The target is an ANR family transcriptional regulator from Pasteurellaceae, possibly a single domain of it: MNDELAAISASYAQHNRYQHYAEKAVEAERKGNYKEAQDHWEVAKLSAKKTANRDWAEQRAEFCKRMHNKPF

The starting binder is an antibody Fv: VH: QVQLVQSGAEVKKPGASVKVSCKASGYNFTKSFINWVRQAPGQGLEWMGEIFSLSDTAYYDEKFQGRVTMTRDTSISTAYMELSRLRSDDTAVYYCARVPLIPTDSLDYWGQGTTVTVSS VL: DIQMTQSPSFLSASVGDRVTITCRASQSIEINLAWYQQKPEKAPKRLIYKASNLQSGVPSRFSGSGSGTEFTLTISSLQPEDFATYYCQQDYGDSKTFGQGTKLEIK

Computed backbone of the complex, before any changes:
């Protein structure tokens, strides 16, 4: 009973908090909105539970920061 | 000084919608979240969701997905929560509260609350 | 979802007493816990964040401790203005759930 409810809940549309903000950051990167992307990666990093996700969000936030600050 | 000022009390019929506003002052509105928390009469606090003030990026508690919409207007430093298809058990005080972006994730300043009464 | 259970739900105490309120999480939340005080017909007020950090302007008789799944709020010497309802809230999970509250009443 509880295992079935847990599996059903895991299939719902709104992603976990990390994935939610990470997807918004990726969307902003794709549009070239690097300041927006950086801000969303910083929020995703705060939500990350796994070290790999936290490190990835940090690396992407830094990349977006550099892209935003490019002179040309 | 940080201040959150909410719109006034509302009386609604079942099936209607309500939109509560929360005007922020005394800090950089875009460097934070606004969270929405409600409290039914004689009950505890219930977290509803958050809006990232920099953008229209919101994240909702599962219980309210499909019925709640959180938005903001940065030009007037105001956040909004709209709850649709109201039921009598949506009668509550609705609070907005700030979460600063760095370093904490908890609610340091609260609005005064907005009473929403849903009755037939 | 992370469930937060407070104990006791009601606590009767006298001015000057030392009181302890416990909050338990259904899974580890590390130190991601806040304590709030709410007086009747008023908005909650944050007392403690990140389990043990005292909010500026909150009297030093309030303290918080704990990590993982077990947390306590302690009032070292109860004052008349401390009679209120106290809530814990976790901010580790996807939703930021509250405990059910502890009403602290005068004996």
């Amino acid at each position: 009973m509880n295992d079935e409810l847990a599996a059903i809940s895991a299939s719902y549309a709104q992603h976990n908090r990390y994935q939610h903000y990470a997807e918004k950051a990726v969307e902003a990167e794709r549009k070239g909105n690097y300041k927006e992307a950086q801000d969303h990666w910083e929020v995703a990093k705060l939500s990350a539970k796994k070290t790999a996700n936290r490190d990835w969000a940090e690396q992407r936030a830094e990349f977006c920061k550099r892209m935003h600050n490019k002179p040309f | 000084q940080v201040q959150l000022v909410q719109s006034g009390a509302e009386v609604k019929k079942p099936g209607a919608s309500v939109k509560v506003s929360c005007k922020a002052s005394g800090y950089n509105f875009t460097k934070s979240f606004i969270n929405w928390v409600r409290q039914a009469p004689g009950q505890g606090l219930e977290w509803m969701g958050e809006i990232f003030s920099l953008s229209d990026t919101a994240y909702y508690d599962e219980k309210f997905q499909g019925r709640v919409t959180m938005t903001r207007d940065t030009s007037i430093s105001t956040a909004y929560m709209e709850l649709s298809r109201l039921r009598s058990d949506d009668t509550a005080v609705y609070y907005c509260a700030r979460v600063p972006l760095i370093p904490t994730d908890s609610l340091d300043y609260w609005g005064q609350g907005t009473t929403v009464t849903v009755s037939s | 979802d992370i469930q937060m259970t407070q104990s006791p739900s009601f606590l009767s105490a006298s001015v000057g007493d030392r009181v302890t309120i416990t909050c338990r999480a259904s899974q580890s939340i590390e130190i991601n816990l806040a304590w709030y005080q709410q007086k009747p017909e008023k908005a909650p007020k944050r007392l403690i964040y990140k389990a043990s950090n005292l909010q500026s302007g909150v009297p030093s008789r309030f303290s918080g401790s704990g990590s993982g799944t077990e947390f306590t709020l302690t009032i070292s010497s109860l004052q008349p203005e401390d009679f209120a309802t106290y809530y814990c809230q976790q901010d580790y999970g996807d939703s930021k759930t509250f405990g059910q509250g502890t009403k602290l009443e005068i004996k």

Binder residues are marked HC (heavy chain) or LC (light chain) and numbered sequentially along each chain; unmarked residues belong to the target.

The site is mostly helical. At the start, HC Glu50 forms a salt bridge with Arg17 and a hydrogen bond with Tyr21, while HC Tyr59 lies along the stretch from Gln14 to His20. Other CDR-H2 residues reach Lys24, Asp39, His40 and Val43, and CDR-L3 meets Asn16, Arg17 and Lys49.

All structures and binding effects here are predicted by a model, not observed in experiments. Each step is compared with the template, the best design up to that point.

Q: Step 1 changes HC leucine 54 to lysine and HC alanine 58 to threonine. In CDR-H2, the leucine rests against Asp39 and the alanine's backbone hydrogen-bonds to His20. What happens?

A: Predicted affinity is lower, and the starting design remains the template. The variant cannot be placed reliably on the target, so its contacts offer no explanation.

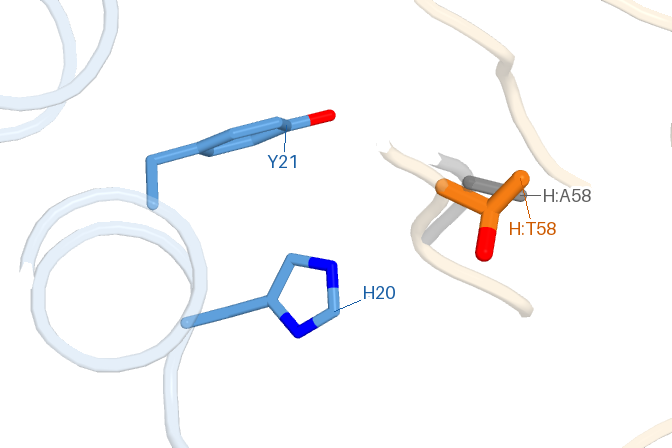
HC alanine 58 to threonine, overlaid on the template's pose near His20 and Tyr21, with the old side chain gray, the new one orange and target residues blue. Here and below, any dashes link polar atoms that lie close in one sampled model; the description keeps to bonds found in a majority of the models.

Q: Step 2 changes HC phenylalanine 33 to leucine in CDR-H1 and HC aspartate 105 to leucine in CDR-H3. The phenylalanine touches Tyr21 and Val43; the aspartate has no stable partner. How does the pair fare?

A: The predicted effect is positive, and both substitutions enter the template. HC Leu33 keeps the same partners, HC Leu105 meets Leu46, and LC Glu30 gains a salt bridge with Arg54, though LC Tyr92 loses its backbone bond to Lys49. Covering hydrophobic Leu46 plausibly helps, but this step cannot divide the credit.

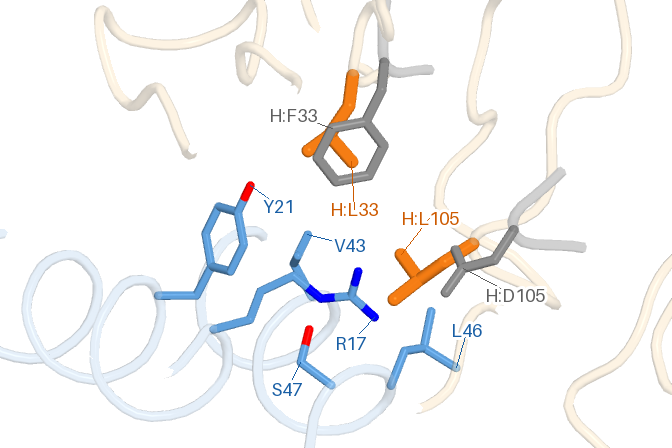
HC phenylalanine 33 to leucine and HC aspartate 105 to leucine, with Tyr21, Val43 and Leu46.

Q: Step 3 changes HC phenylalanine 52 to leucine and LC lysine 96 to histidine. The CDR-H2 ring contacts Asp39, His40 and Val43, and the CDR-L3 lysine lies against the likewise positive Arg17. What follows?

A: The pair is predicted to boost binding and is carried forward. HC Leu52 keeps Asp39 and His40 but leaves Val43, while LC His96 hydrogen-bonds to Arg17. A mostly neutral histidine may relieve charge repulsion, although the leucine could also contribute.

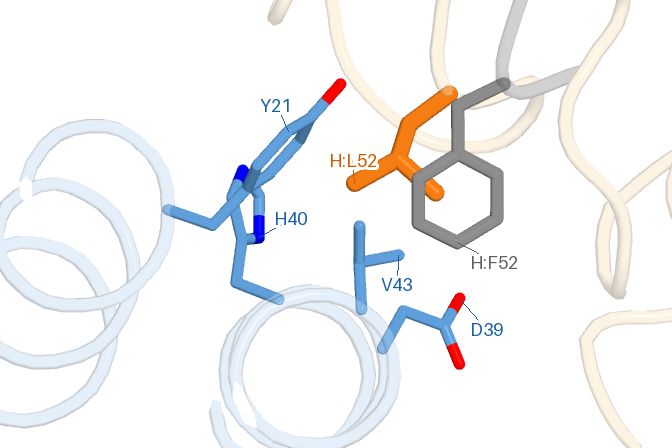
HC phenylalanine 52 to leucine, with Tyr21, Asp39, His40 and Val43.

Q: Step 4 changes HC serine 55 to arginine in CDR-H2, where the serine only grazes Glu36 and His40. What is the effect?

A: Predicted affinity is far lower, so the template stands. The arginine contacts both residues and forms a salt bridge with Asp39, but HC Leu52 loses Asp39 and LC His96 loses its bond to Arg17. The bulky newcomer seems to disrupt more than it adds.

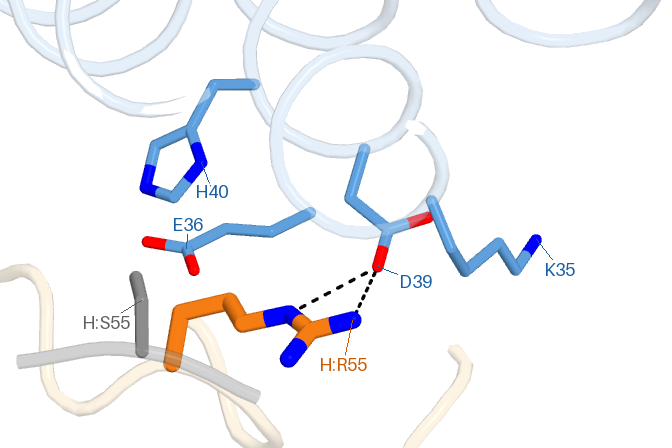
HC serine 55 to arginine, with Lys35, Glu36, Asp39 and His40.

Q: Step 5 changes HC serine 55 to methionine, again beside Glu36 and His40, and HC leucine 101 to arginine. That CDR-H3 leucine brushes Asp39, Val43 and Leu46. How does this compare?

A: The predicted effect is negative, and neither is kept. The methionine lies against Glu36 and His40, the arginine finds no lasting partner, and HC Leu52 again loses Asp39. Crowding in CDR-H2 is one possible cause.

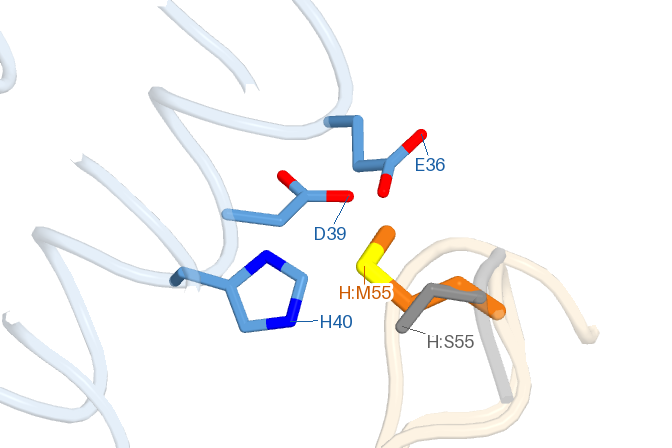
HC serine 55 to methionine, with Glu36, Asp39 and His40.

Q: Step 6 changes HC leucine 52 to alanine and HC threonine 57 to phenylalanine. The leucine touches Asp39 and His40; the threonine sits against His20, Tyr21 and His40, hydrogen-bonding to the last. What results?

A: The pair is predicted to diminish binding sharply and is set aside. The alanine reaches only Tyr21, the phenylalanine loses His40, and HC Ala58 and HC Tyr59 lose their hydrogen bonds to the target. Redistributing bulk probably unseats this part of CDR-H2.

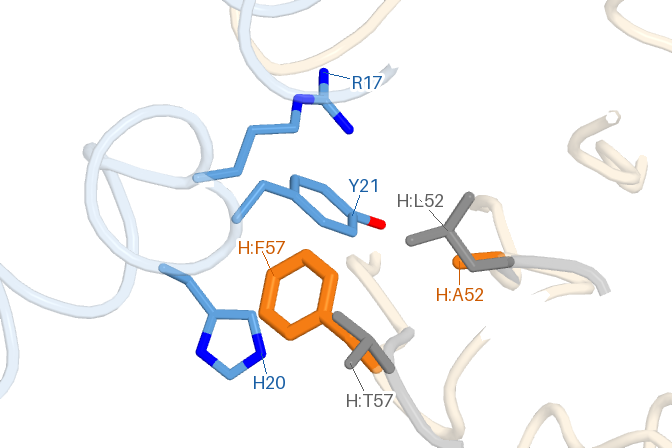
HC threonine 57 to phenylalanine and HC leucine 52 to alanine near Arg17, His20 and Tyr21, with the template overlaid on the variant's pose.

Q: Step 7 changes HC leucine 105 to glutamine and LC histidine 96 to tyrosine. The leucine contacts Leu46, and the histidine bonds to Arg17. Which way does the prediction go?

A: Predicted affinity is lower, leaving the template unchanged. The tyrosine still hydrogen-bonds to Arg17, but LC Asp94 loses a backbone bond there, and the glutamine makes no stable contact. Uncovering Leu46 may account for part of the cost.

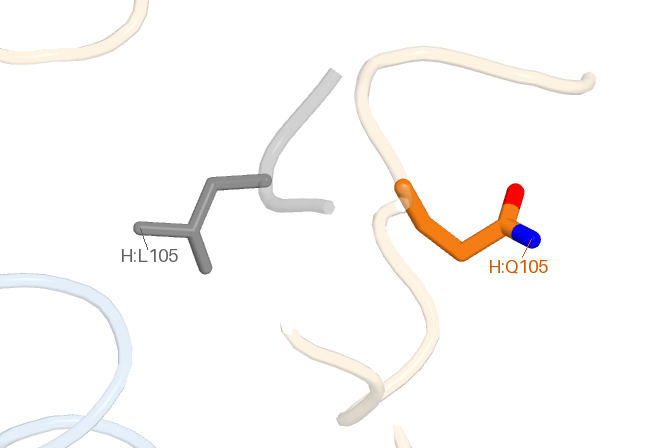
HC leucine 105 to glutamine, with the template overlaid on the variant's pose.

Q: Step 8 changes only HC leucine 105 to aspartate, returning the partner of Leu46 to its starting identity. What does that do?

A: The predicted effect is strongly negative, and leucine stays. The aspartate forms a salt bridge with Arg17, the binder shifts, and LC Asp94 and LC His96 lose hydrogen bonds to that arginine. This isolates HC position 105 and suggests that hydrophobic contact with Leu46 is worth more than an extra charge pair.

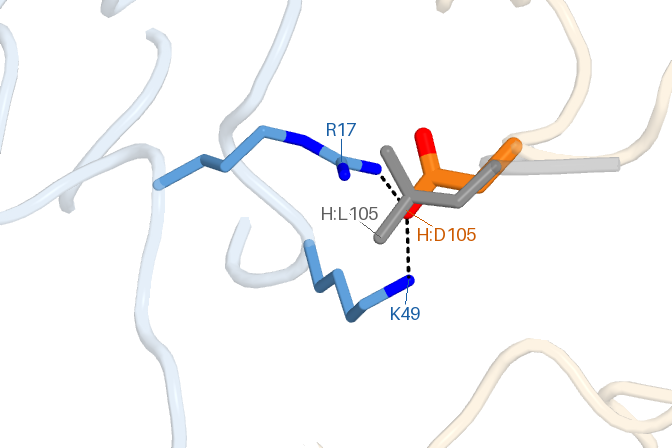
HC leucine 105 to aspartate near Arg17 and Lys49, with the template overlaid on the variant's pose.

Q: Step 9 changes HC leucine 52 to alanine and LC histidine 96 to leucine. The old residues meet Asp39 and His40, and Arg17, respectively. How does the variant do?

A: Predicted affinity is much lower, so neither is adopted. The alanine has no consistent contact, and the new leucine touches Arg17 without a hydrogen bond. Too short a side chain at the first position, lost polarity at the second, or both may be responsible.

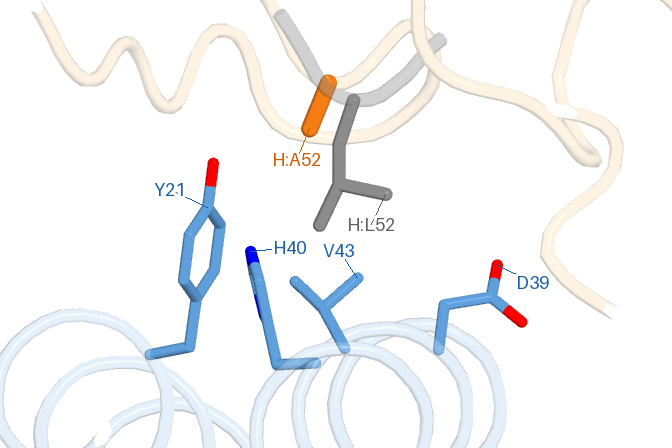
HC leucine 52 to alanine, with Tyr21, Asp39, His40 and Val43.

Q: Step 10 changes HC alanine 58 to proline and LC glutamate 30 to aspartate. The alanine's backbone bonds to His20, and in this template the CDR-L1 glutamate only skims Arg54. What is the outcome?

A: The predicted effect is about neutral, and the template is retained. Proline preserves the bond to His20, while the shorter aspartate has no regular partner. A bond made through the backbone may explain the tolerance for proline.

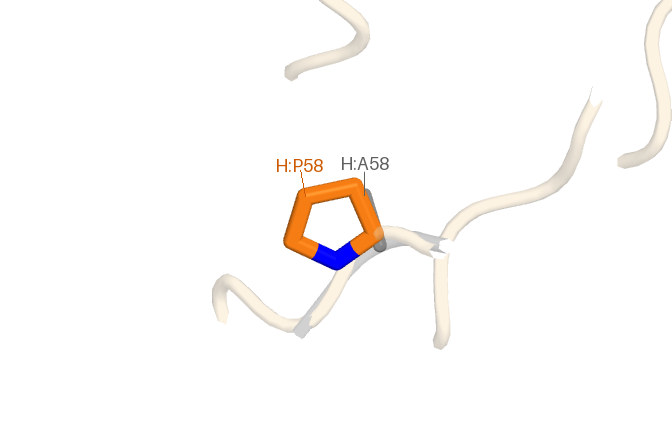
HC alanine 58 to proline in close-up.

Q: Step 11 changes HC serine 55 to valine and HC tyrosine 59 to valine. The serine lightly touches Glu36 and His40. The tyrosine contacts Gln14, Asn16, Arg17, His20 and Tyr21 and hydrogen-bonds to the backbone of His15 and Arg17. What happens?

A: The pair is predicted to diminish binding greatly and is dropped. No dependable bound structure emerges. Losing the tyrosine's broad surface and hydroxyl is a plausible cause, but neither substitution is isolated here.

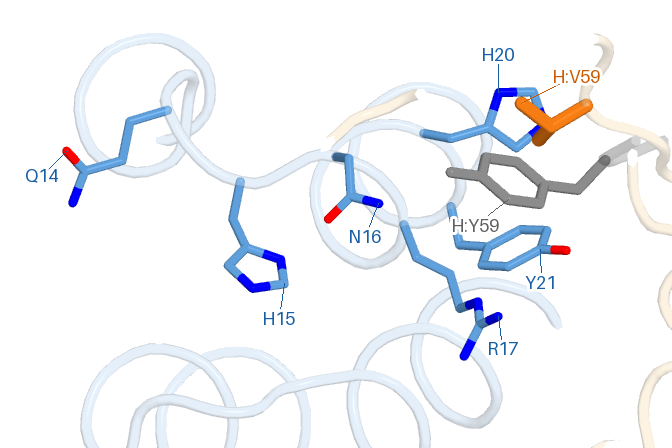
HC tyrosine 59 to valine, with Gln14, His15, Asn16, Arg17, His20 and Tyr21.

Q: Step 12 changes HC serine 55 to aspartate, near Glu36 and His40, and LC tyrosine 92 to phenylalanine, where CDR-L3 leans on Lys49. What is predicted?

A: The predicted effect is negative, and the template holds. The phenylalanine still touches Lys49. The aspartate hydrogen-bonds to His40 but brings its negative charge against Glu36, so repulsion may outweigh that bond.

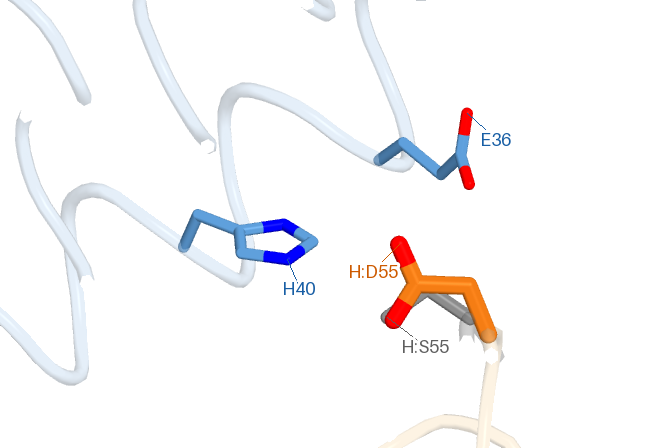
HC serine 55 to aspartate, with Glu36 and His40.

Q: Step 13 changes HC isoleucine 102 to glycine, at a CDR-H3 position with no lasting target contact. How does it fare?

A: Predicted affinity is higher, and this variant becomes the template. The glycine only brushes Leu46, but HC Leu101 now settles against Asp39, HC Ser55 against Glu36 and HC Thr57 against Lys24, while HC Gln65 loses a bond to Gln14. The benefit looks indirect: a less bulky, more flexible loop may let other residues fit closer.

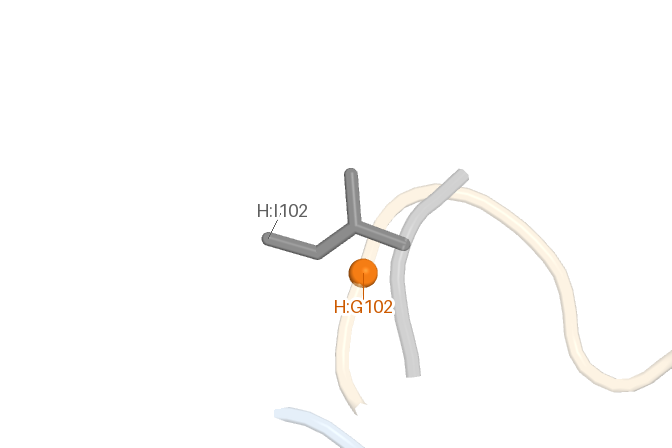
HC isoleucine 102 to glycine in close-up.

Q: Step 14 changes HC tyrosine 59 to asparagine. The tyrosine spans Asn16, Arg17, His20 and Tyr21 and bonds to the backbone of His15 and Arg17. What follows?

A: The predicted effect is strongly negative, so tyrosine remains. The model gives no trustworthy placement. Asparagine can form hydrogen bonds, but like valine it probably lacks the reach and flat surface to cover this stretch.

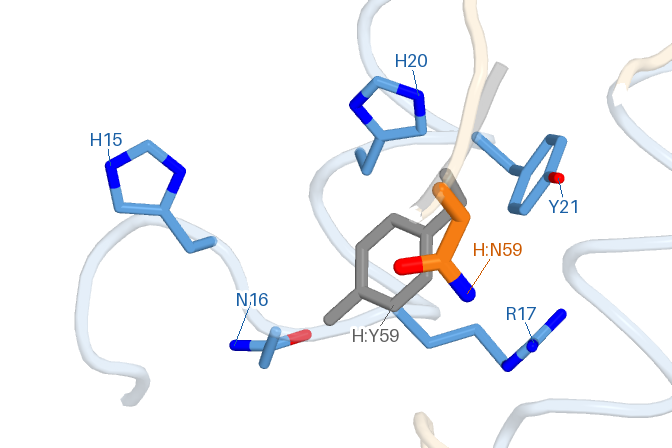
HC tyrosine 59 to asparagine, overlaid on the template's pose near His15, Asn16, Arg17, His20 and Tyr21.

Q: Step 15 changes HC glutamate 50 to tyrosine and HC leucine 105 to isoleucine. The CDR-H2 glutamate pairs with Arg17 and bonds to Tyr21; the leucine touches Leu46. What is the result?

A: Predicted affinity is far lower, and both are discarded. The bound arrangement is too uncertain to read. Removing the salt bridge is the more drastic chemical change, though isoleucine's different branching may also matter.

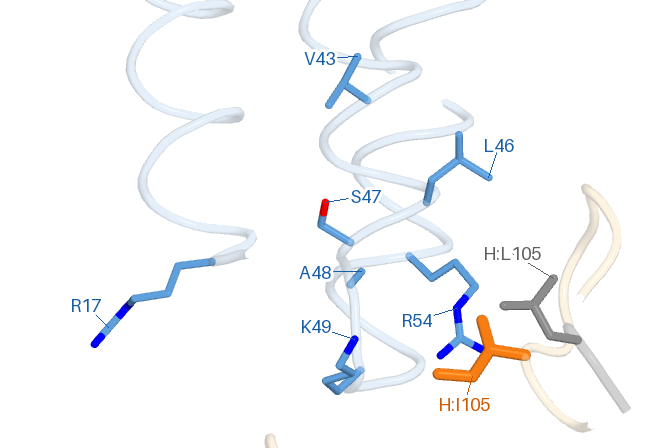
HC leucine 105 to isoleucine, with Arg17, Val43, Leu46, Lys49 and Arg54.

Q: Step 16 changes HC leucine 33 to aspartate and HC threonine 57 to phenylalanine. The leucine contacts Val43, and the threonine sits among His20, Tyr21, Lys24 and its hydrogen-bond partner His40. How does this compare?

A: These substitutions are predicted to diminish binding severely and are not kept. The binder sits differently, with the aspartate engaging His20 and Lys24 and the phenylalanine touching Asn16. A charge may suit hydrophobic Val43 poorly, and the ring may not fit the threonine's space.

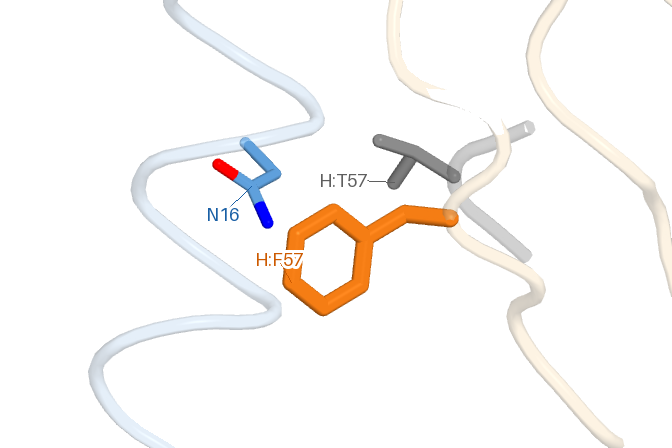
HC threonine 57 to phenylalanine near Asn16, with the template overlaid on the variant's pose.

Q: Step 17 changes LC glutamate 30 to aspartate and LC histidine 96 to leucine. The glutamate now has a salt bridge with Arg54, and the histidine bonds to Arg17. What happens?

A: Predicted affinity is much lower, and the template is unchanged. No reliable contacts can be assigned. Steps 9 and 10 point toward the leucine, although shortening the glutamate could cost more now that it pairs with Arg54.

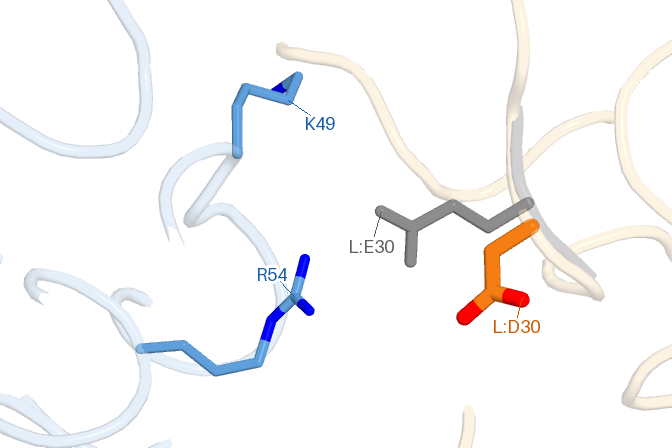
LC glutamate 30 to aspartate, overlaid on the template's pose near Lys49 and Arg54.

Q: Step 18 changes HC leucine 105 to aspartate and LC tyrosine 92 to valine. The leucine meets Leu46, while the tyrosine rests on Lys49 and bonds to it through its own backbone. What is the effect?

A: The predicted effect is strongly negative, and neither is carried forward. The aspartate finds no stable partner, and the valine only grazes Leu46, Ser47 and Lys49. Given step 8, the aspartate could explain much of the loss.

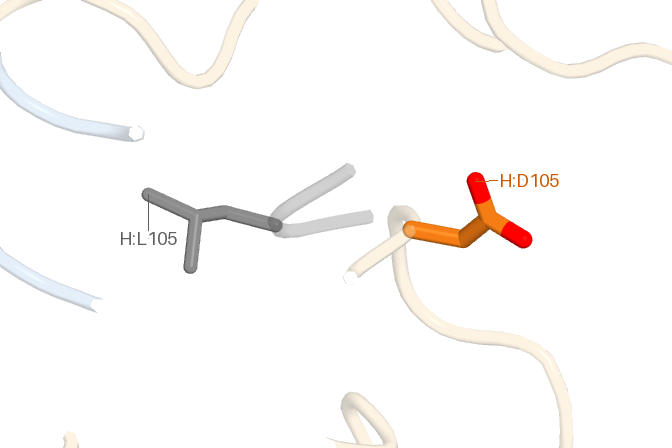
HC leucine 105 to aspartate, with the template overlaid on the variant's pose.

The best design overall is the template from step 13, with far higher predicted affinity than the start. It carries HC Leu33, HC Leu52, HC Gly102, HC Leu105 and LC His96: VH: QVQLVQSGAEVKKPGASVKVSCKASGYNFTKSLINWVRQAPGQGLEWMGEILSLSDTAYYDEKFQGRVTMTRDTSISTAYMELSRLRSDDTAVYYCARVPLGPTLSLDYWGQGTTVTVSS VL: DIQMTQSPSFLSASVGDRVTITCRASQSIEINLAWYQQKPEKAPKRLIYKASNLQSGVPSRFSGSGSGTEFTLTISSLQPEDFATYYCQQDYGDSHTFGQGTKLEIK

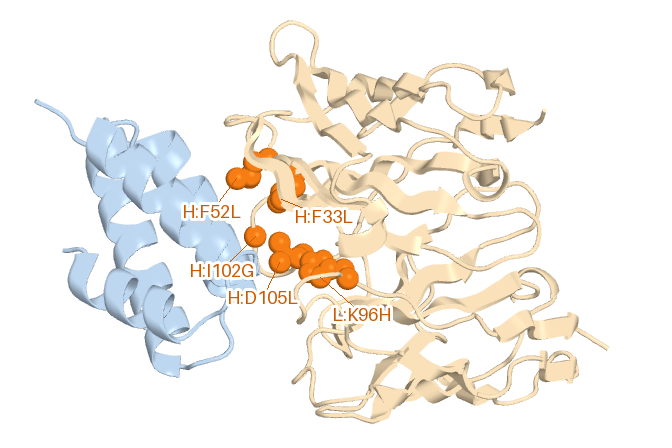
The whole final complex, with the target pale blue, the binder pale orange and side chains that differ from the start as orange spheres.

Against this target, the predictions favor an interface built on CDR-H2: an acidic HC Glu50 for Arg17 and Tyr21, an aromatic, hydrogen-bonding HC Tyr59 along His15 to Tyr21, and small polar HC Ser55 and HC Thr57 beside His40. They favor leucine at HC 105 to cover Leu46 and glycine at HC 102. Leucines also suit HC 33 and HC 52, though neither is tested alone. On the light chain, the favored design offers Arg17 a polar, largely uncharged LC His96, with LC Glu30 facing Arg54 and LC Tyr92 against Lys49.

The clearest things to avoid, according to the predictions, are aspartate at HC 105, arginine at HC 55 and a short replacement for HC Tyr59. Paired substitutions also argue, less directly, against aromatic rings at HC 50 or HC 57, alanine at HC 52, aspartate at HC 33 and leucine at LC 96. Preserving the existing close fit and the hydrogen bonds around Arg17 is predicted to serve better than adding a salt bridge that disturbs them.